# Mutating an antibody Fv against a DUF2835 protein

The target is a DUF2835 domain-containing protein from Gammaproteobacteria.

Target sequence: MTQRTSRFSVSLSYDEAKVFYTGSKNRVQVTALDGRSINLPWSALQPFFSTSGVQGRFVITYDGEGKLLSLVRDD

Starting Fv, with VH and VL each numbered sequentially: VH: QVQLQQWGAGLLKPSETLSLTCAVYGGSLSDHYWSWIRQPPGKGLEWIGEILHGELTNYNPSLKSRVTMSVDTSKNQFSLKVSSVTAADTAVYFCARRRGGRGGFEVWGKGTTVTVSS VL: QSVLTQPPSASGTPGQRVSISCSGSSSNIGGNSVWWYQQLPGTAPKLLIFGFDKRPSGVPDRFSGSKSGTSASLAISGLRSEDEADYYCAAWDVNLAGWVFGTGTKVTVL

The two are predicted to dock like this:
């Protein structure tokens, strides 16, 4: 298999998420619903950022090397 | 409905600073990304950057060293400055509003033509 | 800067279907959604499609979008003279941490 799909939840407030803009962090660590650890660049979540922070459930697809292929919100 | 009205100096000499302002009517500056996008004559669109909540800025990496965006909440306006302009900065400049989360650029100003002379 | 590639032009007669491709990469279209903008002559762009296939209120259903892999497509069915405009795709690029636009397609109604 050259592609994998995982689901995870994010609940970051505005103040929690803005540390990524200030340059304190640029990677977001999340735990998938199946227990796997996923490390994302902030820029992958950034389009979902608003004054409510980043909230929701996401579906991520990546290749066998861990390269991000797709990230979409699972509403 | 939200409307954007924009203005600024249209003719500049090389090395000057471009300064544009966009006023927001029928809405608040909070909760949205306030953006600038430019279009050189006969060419496509280029995103310059955006500001969220009057404090968080994100600029196109190719322009970042020359760009500053700011907000004046008392006037409900946001602004763009581009320093050290050259002829390559000649374009129509649009202000726009982008919804956070999943939105695109949903509201646009009418554009301001900026010409940088040789 | 990364640029999404579109054909420079497309044409059709009234009533025909016209499709416009938008070719990107895994860092933009492949990893995210696609937006489409219509720019009538002498005007600002107008949001036409968001989330690769969704229409804002007021956009006719003859405009449709799709996405496959690192490419997206805009289709205009039932082509009308008022559809003569420039069309731009857009996407978020995770490597640039910014918005990128397509090269633009001029649609001509014959």
């Amino acid at each position: 298999m050259t592609q994998r799909t995982s689901r995870f939840s994010v609940s970051l407030s505005y103040d929690e998420a803005k540390v990524f803009y200030t340059g304190s962090k640029n990677r977001v660590q999340v735990t998938a619903l199946d227990g796997r650890s996923i490390n994302l660049p902030w820029s992958a979540l950034q389009p979902f950022f608003s004054t409510s922070g980043v909230q929701g459930r996401f579906v991520i697809t990546y290749d066998g090397e861990g390269k991000l292929l797709s990230l979409v919100r699972d509403d | 409905q939200v409307q954007l009205q924009q203005w600024g100096a249209g003719l500049l000499k090389p090395s000057e600073t471009l300064s544009l302002t966009c006023a927001v009517y029928g809405g608040s500056l909070s909760d949205h990304y306030w953006s600038w996008i430019r279009q050189p004559p006969g060419k496509g669109l280029e995103w310059i950057g955006e500001i969220l909540h009057g404090e968080l800025t994100n600029y196109n990496p190719s322009l970042k060293s020359r760009v500053t965006m700011s907000v004046d909440t008392s006037k409900n306006q946001f602004s763009l400055k581009v320093s050290s302009v050259t002829a390559a900065d000649t374009a129509v400049y649009f202000c726009a509003r982008r919804r956070g989360g999943r939105g695109g650029f949903e509201v646009w100003g009418k554009g301001t033509t900026v010409t940088v002379s040789s | 800067q990364s640029v999404l590639t579109q054909p420079p032009s497309a044409s059709g007669t009234p009533g025909q279907r016209v499709s416009i491709s938008c070719s990107g990469s895994s860092s933009n279209i492949g990893g995210n959604s696609v937006w489409w903008y219509q720019q009538l002559p002498g005007t600002a762009p107008k949001l036409l499609i968001f989330g690769f296939d969704k229409r804002p209120s007021g956009v006719p259903d003859r405009f449709s979008g799709s996405k496959s892999g690192t490419s997206a497509s805009l289709a205009i069915s039932g082509l009308r003279s008022e559809d003569e405009a420039d069309y731009y795709c857009a996407a978020w690029d995770v490597n640039l941490a910014g918005w990128v636009f397509g090269t633009g397609t001029k649609v001509t109604v014959l």

Nothing here has been measured at the bench; every structure and every effect on binding is a computer prediction.

## CDR-H1, CDR-H2 and CDR-L1

What does VH H53D + VL G31A do to the starting design?

Computed binding stays about level, so the starting design remains the parent sequence. VH H53 rests against target Y14, whereas aspartate hydrogen-bonds to it, and VH E55 stops packing against that ring. VL A31 keeps the glycine's backbone hydrogen bond to target L71. New bonds from CDR-H3 to target P47 and R73 bring no net gain.

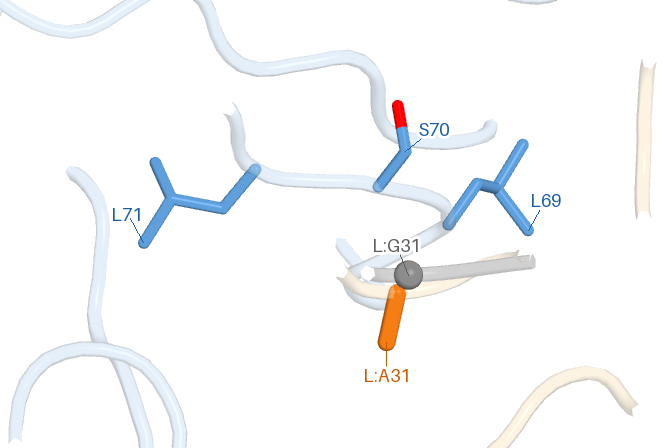
VL G31A beside target L69, S70 and L71, with the old side chain gray, the new one orange and the target blue, as in all close-ups. Only one of the repeated predictions is pictured each time, with dashes for its possible hydrogen bonds; the description keeps to bonds found in a majority of the models.

How does the mutant VH L52V + L56I fare?

It is far inferior by the score and is dropped. In the parent sequence, both leucines lie against target F49, and VH L56 also reaches target Y14, K18 and Y21. The mutant cannot be placed reliably, so its contacts are unknown. Valine and isoleucine are also hydrophobic, but they branch nearer the backbone and may fit this aromatic surface poorly.

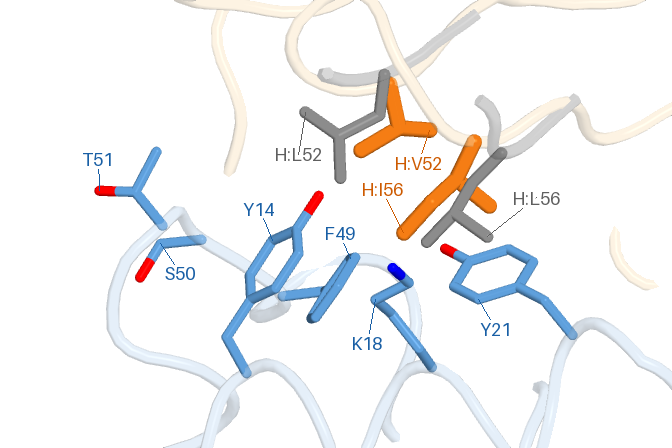
VH L52V + L56I with target Y14, K18, Y21 and F49.

What happens with VH D31Q + E55L?

Computed binding goes down sharply, and the parent sequence stays. VH D31 originally hydrogen-bonds to target T51, while VH E55 bonds to target Y14 and forms a salt bridge with K18. No trustworthy complex emerges for the mutant. Leucine can make neither of the glutamate's polar interactions, a plausible cost, although D31Q may contribute.

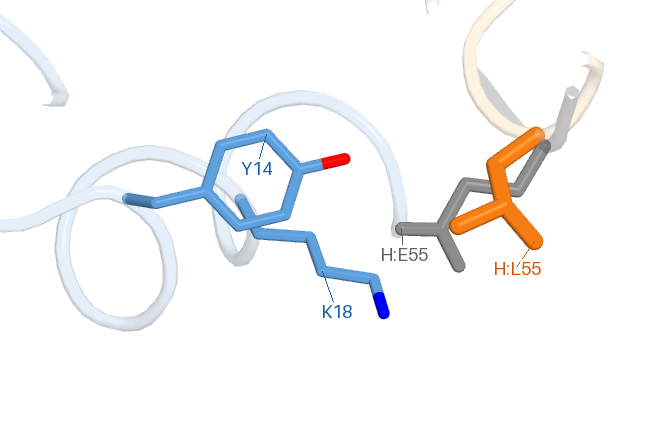
VH E55L next to target Y14 and K18.

And with VH Y33F + VL G31A?

Computed binding goes up, and this mutant becomes the parent sequence. VH Y33 hydrogen-bonds to target Y21 and the backbone of F49; phenylalanine, lacking the hydroxyl, packs against F49 instead. VL A31 preserves the backbone bond to target L71. Nonpolar contact may suit this spot better than a hydroxyl that must shed water, but the credit cannot be divided between the mutations.

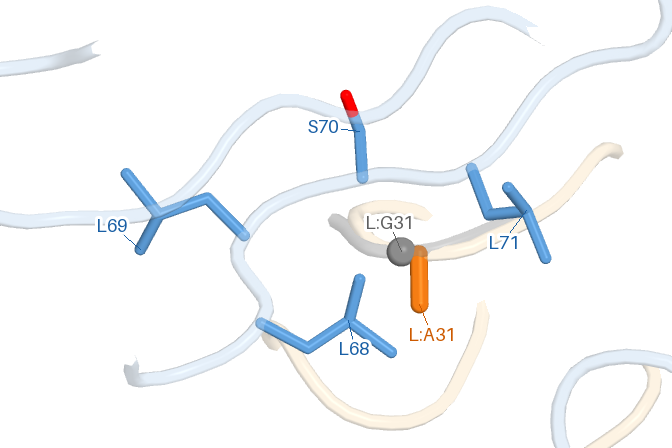
VL G31A alongside target L68 through L71.

## The CDR3 loops and their neighbors

What is the effect of VL A97Y?

The mutant is much inferior by the score and is not kept. Alanine only grazes target S43 and Q46, whereas tyrosine packs against both and W42, and hydrogen-bonds to target W42 and the Y21 backbone. Despite further gains elsewhere, VH G101 loses its backbone bond to target F49 and VH R102 leaves target F48. The bulky ring may win its contacts by shifting CDR-H3 out of place.

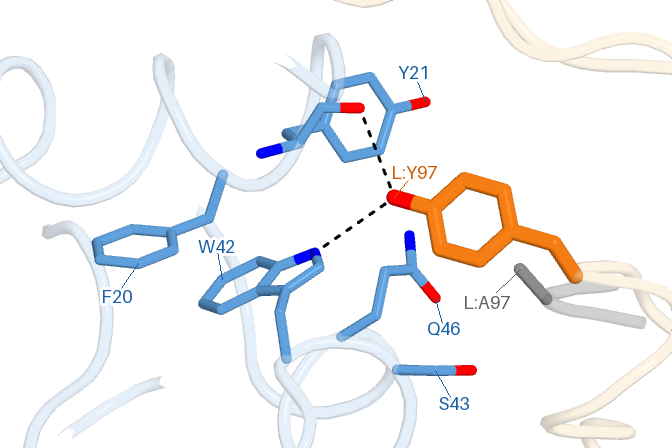
VL A97Y among target Y21, W42, S43 and Q46.

Where does VH E55S + G100T lead?

Computed binding goes down steeply, so neither mutation is carried forward. The short serine loses the glutamate's links to target Y14 and K18. Threonine presses on target F49 and S50, which glycine only brushes, but the adjacent VH G101 loses its backbone bond to F49. Either loss could account for the result.

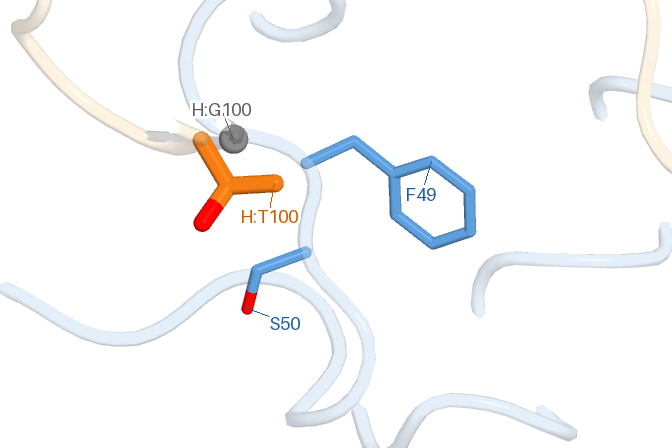
VH G100T beside target F49 and S50.

How does VH E55Y + VL A31V compare with the parent sequence?

By the score it is far inferior, and it is discarded. There is no dependable structure from which to read new contacts. Tyrosine cannot replace the salt bridge from VH E55 to target K18, and valine may crowd the place where the VL A31 backbone bonds to target L71.

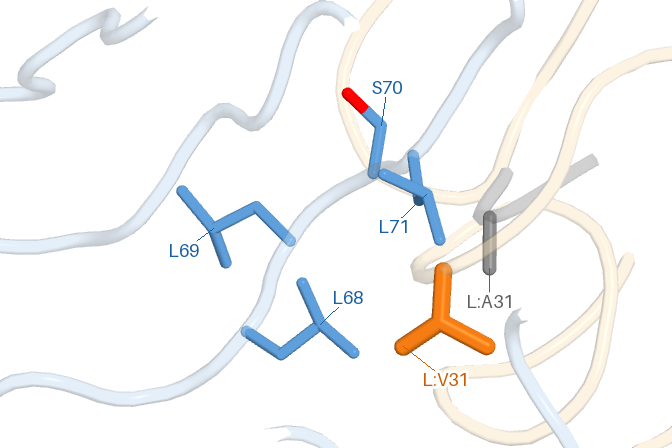
VL A31V near target L68 through L71.

What comes of VH F33L + VL N32D?

Computed binding goes down, leaving the parent sequence in place. Leucine scarcely reaches target F49, where phenylalanine packs, and the VH G101 backbone switches its bond from target F49 to P47. Aspartate, like asparagine, only skims target P47 and L71, and its charge is probably unwelcome on that nonpolar patch.

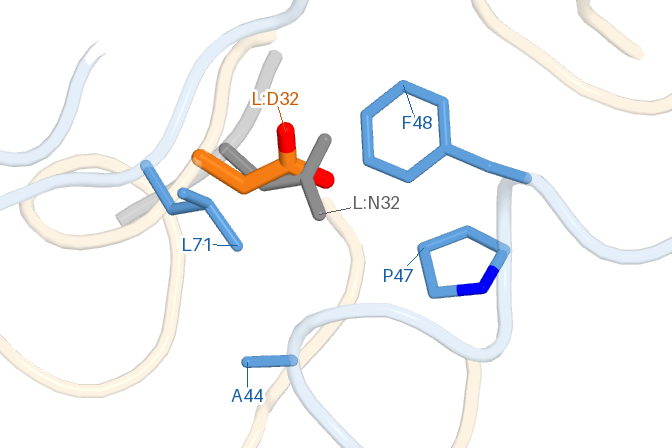
VL N32D facing target A44, P47, F48 and L71.

## CDR-L1 and the target's nonpolar patch

What does VL N32F do?

It is superior by the score and becomes the parent sequence. Asparagine makes only glancing contact with target A44, P47 and L71, while phenylalanine packs against them all. As the only mutation, it earns the credit, probably because the ring covers hydrophobic surface that the small amide leaves open. The gain comes even though VH D31 stops packing against target T51.

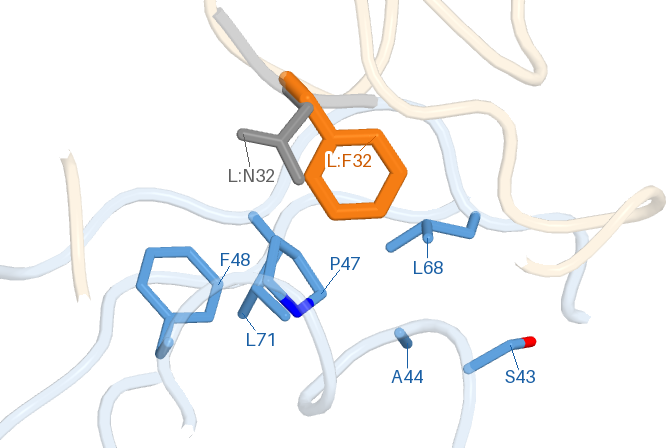
VL N32F among target A44, P47, F48, L68 and L71.

What about VL A31G + V94I?

Computed binding goes down, and the mutant is set aside. Glycine keeps the backbone bonds to target L69 and L71 but lacks the methyl group that rests on L68, although VL F32 now reaches that leucine. Isoleucine repeats valine's contacts with target S43 and A44. The lost methyl or a floppier loop may be responsible, but V94I cannot be excluded.

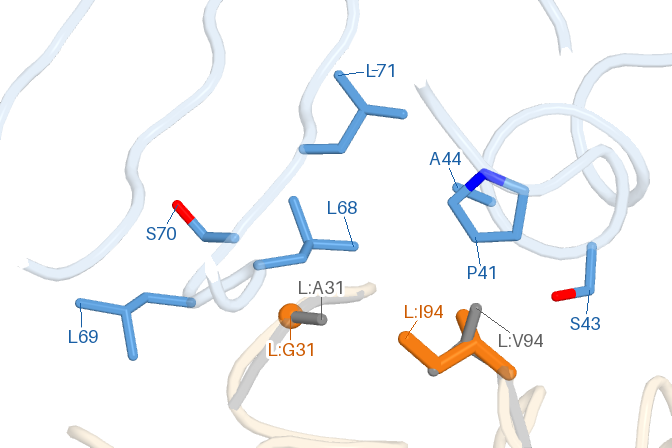
VL A31G + V94I with target S43, A44, L68, L69 and L71.

## Around target F49

How does VH F33Y + G100L turn out?

Computed binding goes down a long way, and the parent sequence is unchanged. The restored tyrosine trades packing on target F49 for a hydrogen bond to its backbone. Leucine leans on target S50, which glycine hardly meets, and VH L52 loses target Y14. Together with the G100T mutant, this hints that VH 100 needs glycine, though neither mutation there is tested alone.

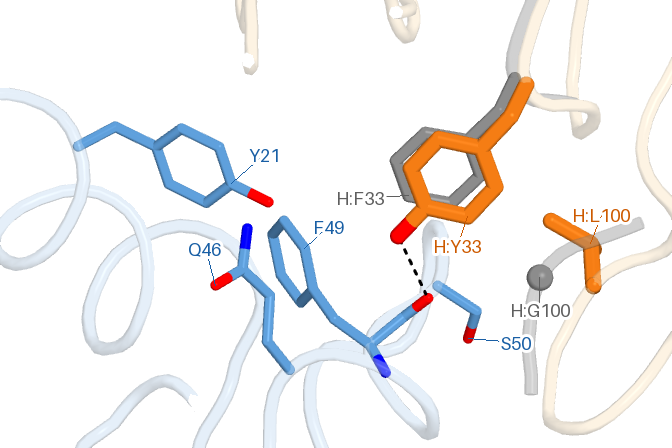
VH F33Y + G100L near target Y21, Q46, F49 and S50.

What follows from VH D31G + L52F?

This mutant is inferior by the score and goes no further. Glycine gives up the aspartate's hydrogen bond to target T51. Phenylalanine meets the same target residues as leucine, Y14, F49 and T51, so its added bulk seems to offer nothing in return.

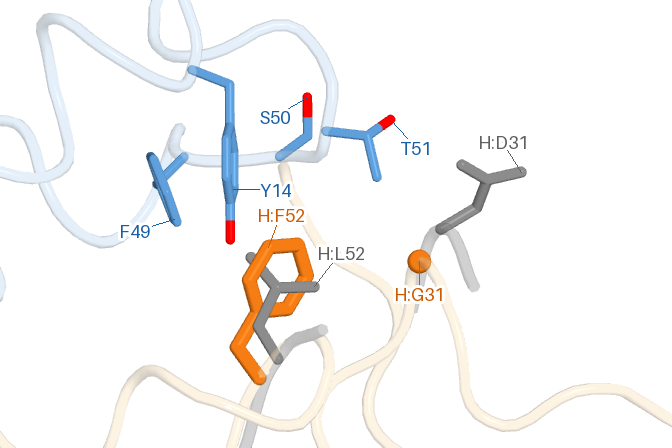
VH D31G + L52F with target Y14, F49, S50 and T51.

## CDR-H3 and the VL loops

What is the result of VH G101F + VL G30Y?

Computed binding goes down, so both are left behind. Phenylalanine lies against target P47 and F48, and tyrosine firms up a faint contact with target L69. However, the backbone bond from VH 101 to target F49 disappears, VL F32 loses target P47, and VH L52 loses target Y14. The new rings appear to displace more useful contacts.

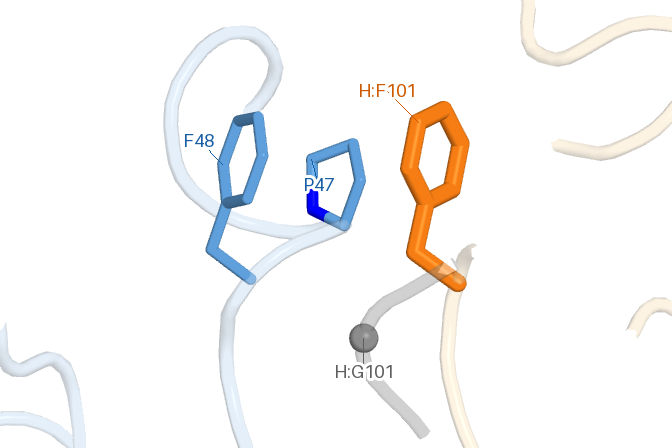
VH G101F by target P47 and F48, with the old binder overlaid on the new pose.

How does the interface respond to VH R98P + VL G30R?

The mutant is far inferior by the score and is rejected. Proline loses the arginine's light touch on target P47, while VL R30 settles on target L69. VH R102 gains contacts with target Q46 and P47, but VH G101 loses its bond to target F49 and VL A31 leaves target L68. Proline's restricted backbone may reshape CDR-H3.

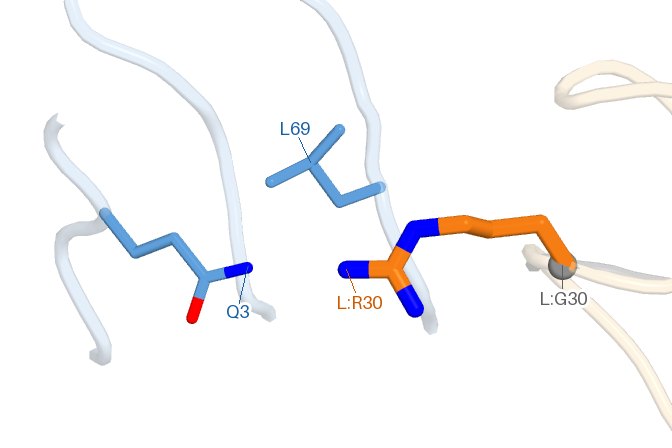
VL G30R beside target Q3 and L69.

What happens with VH R102E + VL G51R?

Computed binding goes up, and both mutations enter the parent sequence. VH R102 only brushes target P47 and R73, whereas glutamate makes a backbone-to-backbone bond with P47 and packs against F48. Removing a positive charge near target R73 may help the loop settle. VL 51 has no consistent target contact before or after, so the contacts do not reveal its contribution.

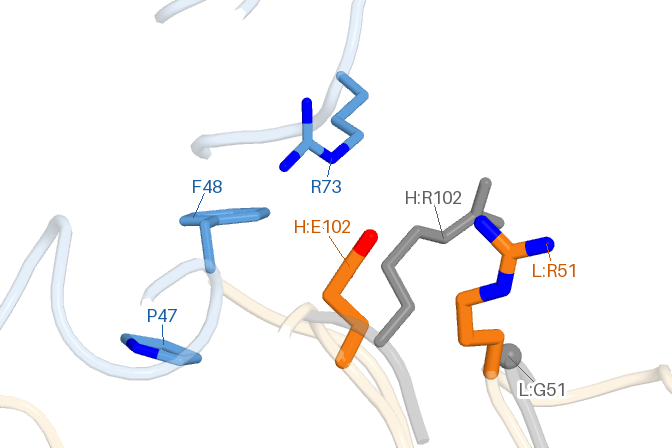
VH R102E + VL G51R with target P47, F48 and R73.

Where does VL F32I + W92Y leave the design?

It is inferior by the score, and the parent sequence stands. Phenylalanine spans target A44, P47, F48 and L71, but isoleucine holds only P47. Tyrosine keeps tryptophan's packing on target Q46 and P47, while bonding to Q46 instead of the S43 backbone. CDR-L1 also loses contacts with target K67 and L68. Reduced coverage seems to outweigh a new salt bridge from VH E102 to target R73.

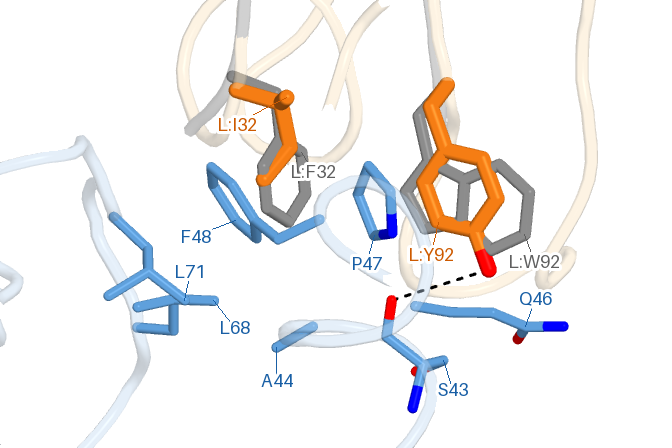
VL F32I + W92Y among target S43, A44, Q46, P47, F48 and L71.

What does VH E102D + VL F32Y bring?

Computed binding goes down, and the mutant is not adopted. Aspartate forms a salt bridge with target R73 but loses the glutamate's contacts with P47 and F48. Tyrosine adds a hydrogen bond to the target A44 backbone and exchanges packing on L71 for L68. The added polar bonds apparently do not repay the losses, though either mutation could be responsible.

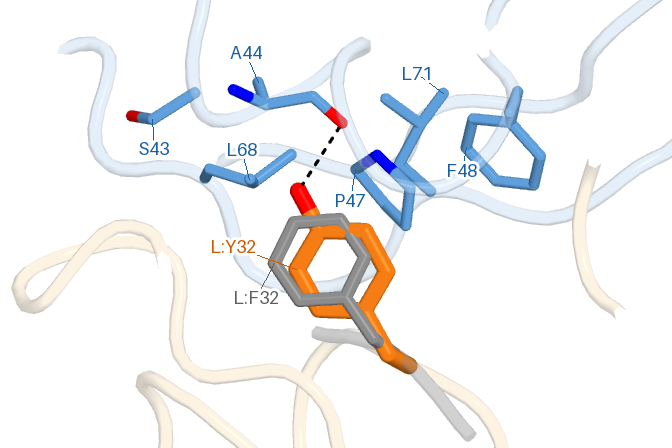
VL F32Y near target A44, P47, F48, L68 and L71.

## The interface as a whole

The best design carries VH Y33F + R102E and VL G31A + N32F + G51R, and is far superior to the start by the score.

Its sequence: VH: QVQLQQWGAGLLKPSETLSLTCAVYGGSLSDHFWSWIRQPPGKGLEWIGEILHGELTNYNPSLKSRVTMSVDTSKNQFSLKVSSVTAADTAVYFCARRRGGEGGFEVWGKGTTVTVSS VL: QSVLTQPPSASGTPGQRVSISCSGSSSNIGAFSVWWYQQLPGTAPKLLIFRFDKRPSGVPDRFSGSKSGTSASLAISGLRSEDEADYYCAAWDVNLAGWVFGTGTKVTVL

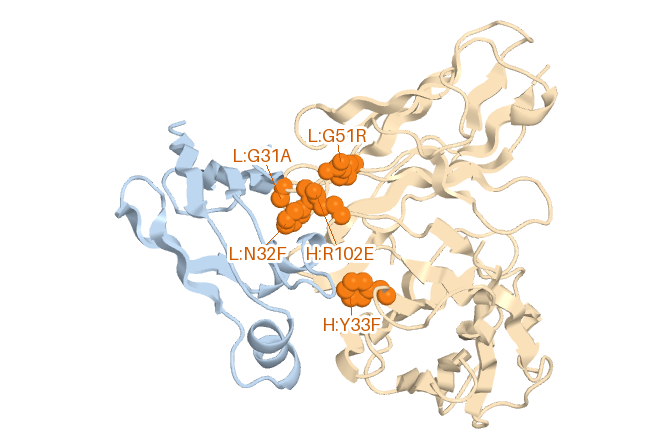
The whole final complex, with the target pale blue, the binder pale orange and side chains that differ from the start as orange spheres.

What does this target want from a binder?

The predictions most clearly favor phenylalanine at VL 32, covering target A44, P47, F48 and L71. On the evidence of paired mutations, they also favor a small alanine at VL 31, tryptophan at VL 92, and a hydrophobic cluster of VH F33, L52 and L56 around target F49.

Among polar contacts, they favor glutamate at VH 55 for target Y14 and K18, and VH G101 and E102 for backbone bonds to target F49 and P47.

They argue against bulk at VL 97 and, less directly, against side chains at VH 100 or 101, proline at VH 98, beta-branched replacements for the CDR-H2 leucines, and an uncharged VH 55. Extra contacts do not raise computed binding in any mutant that gives up the CDR-H3 backbone bond to target F49.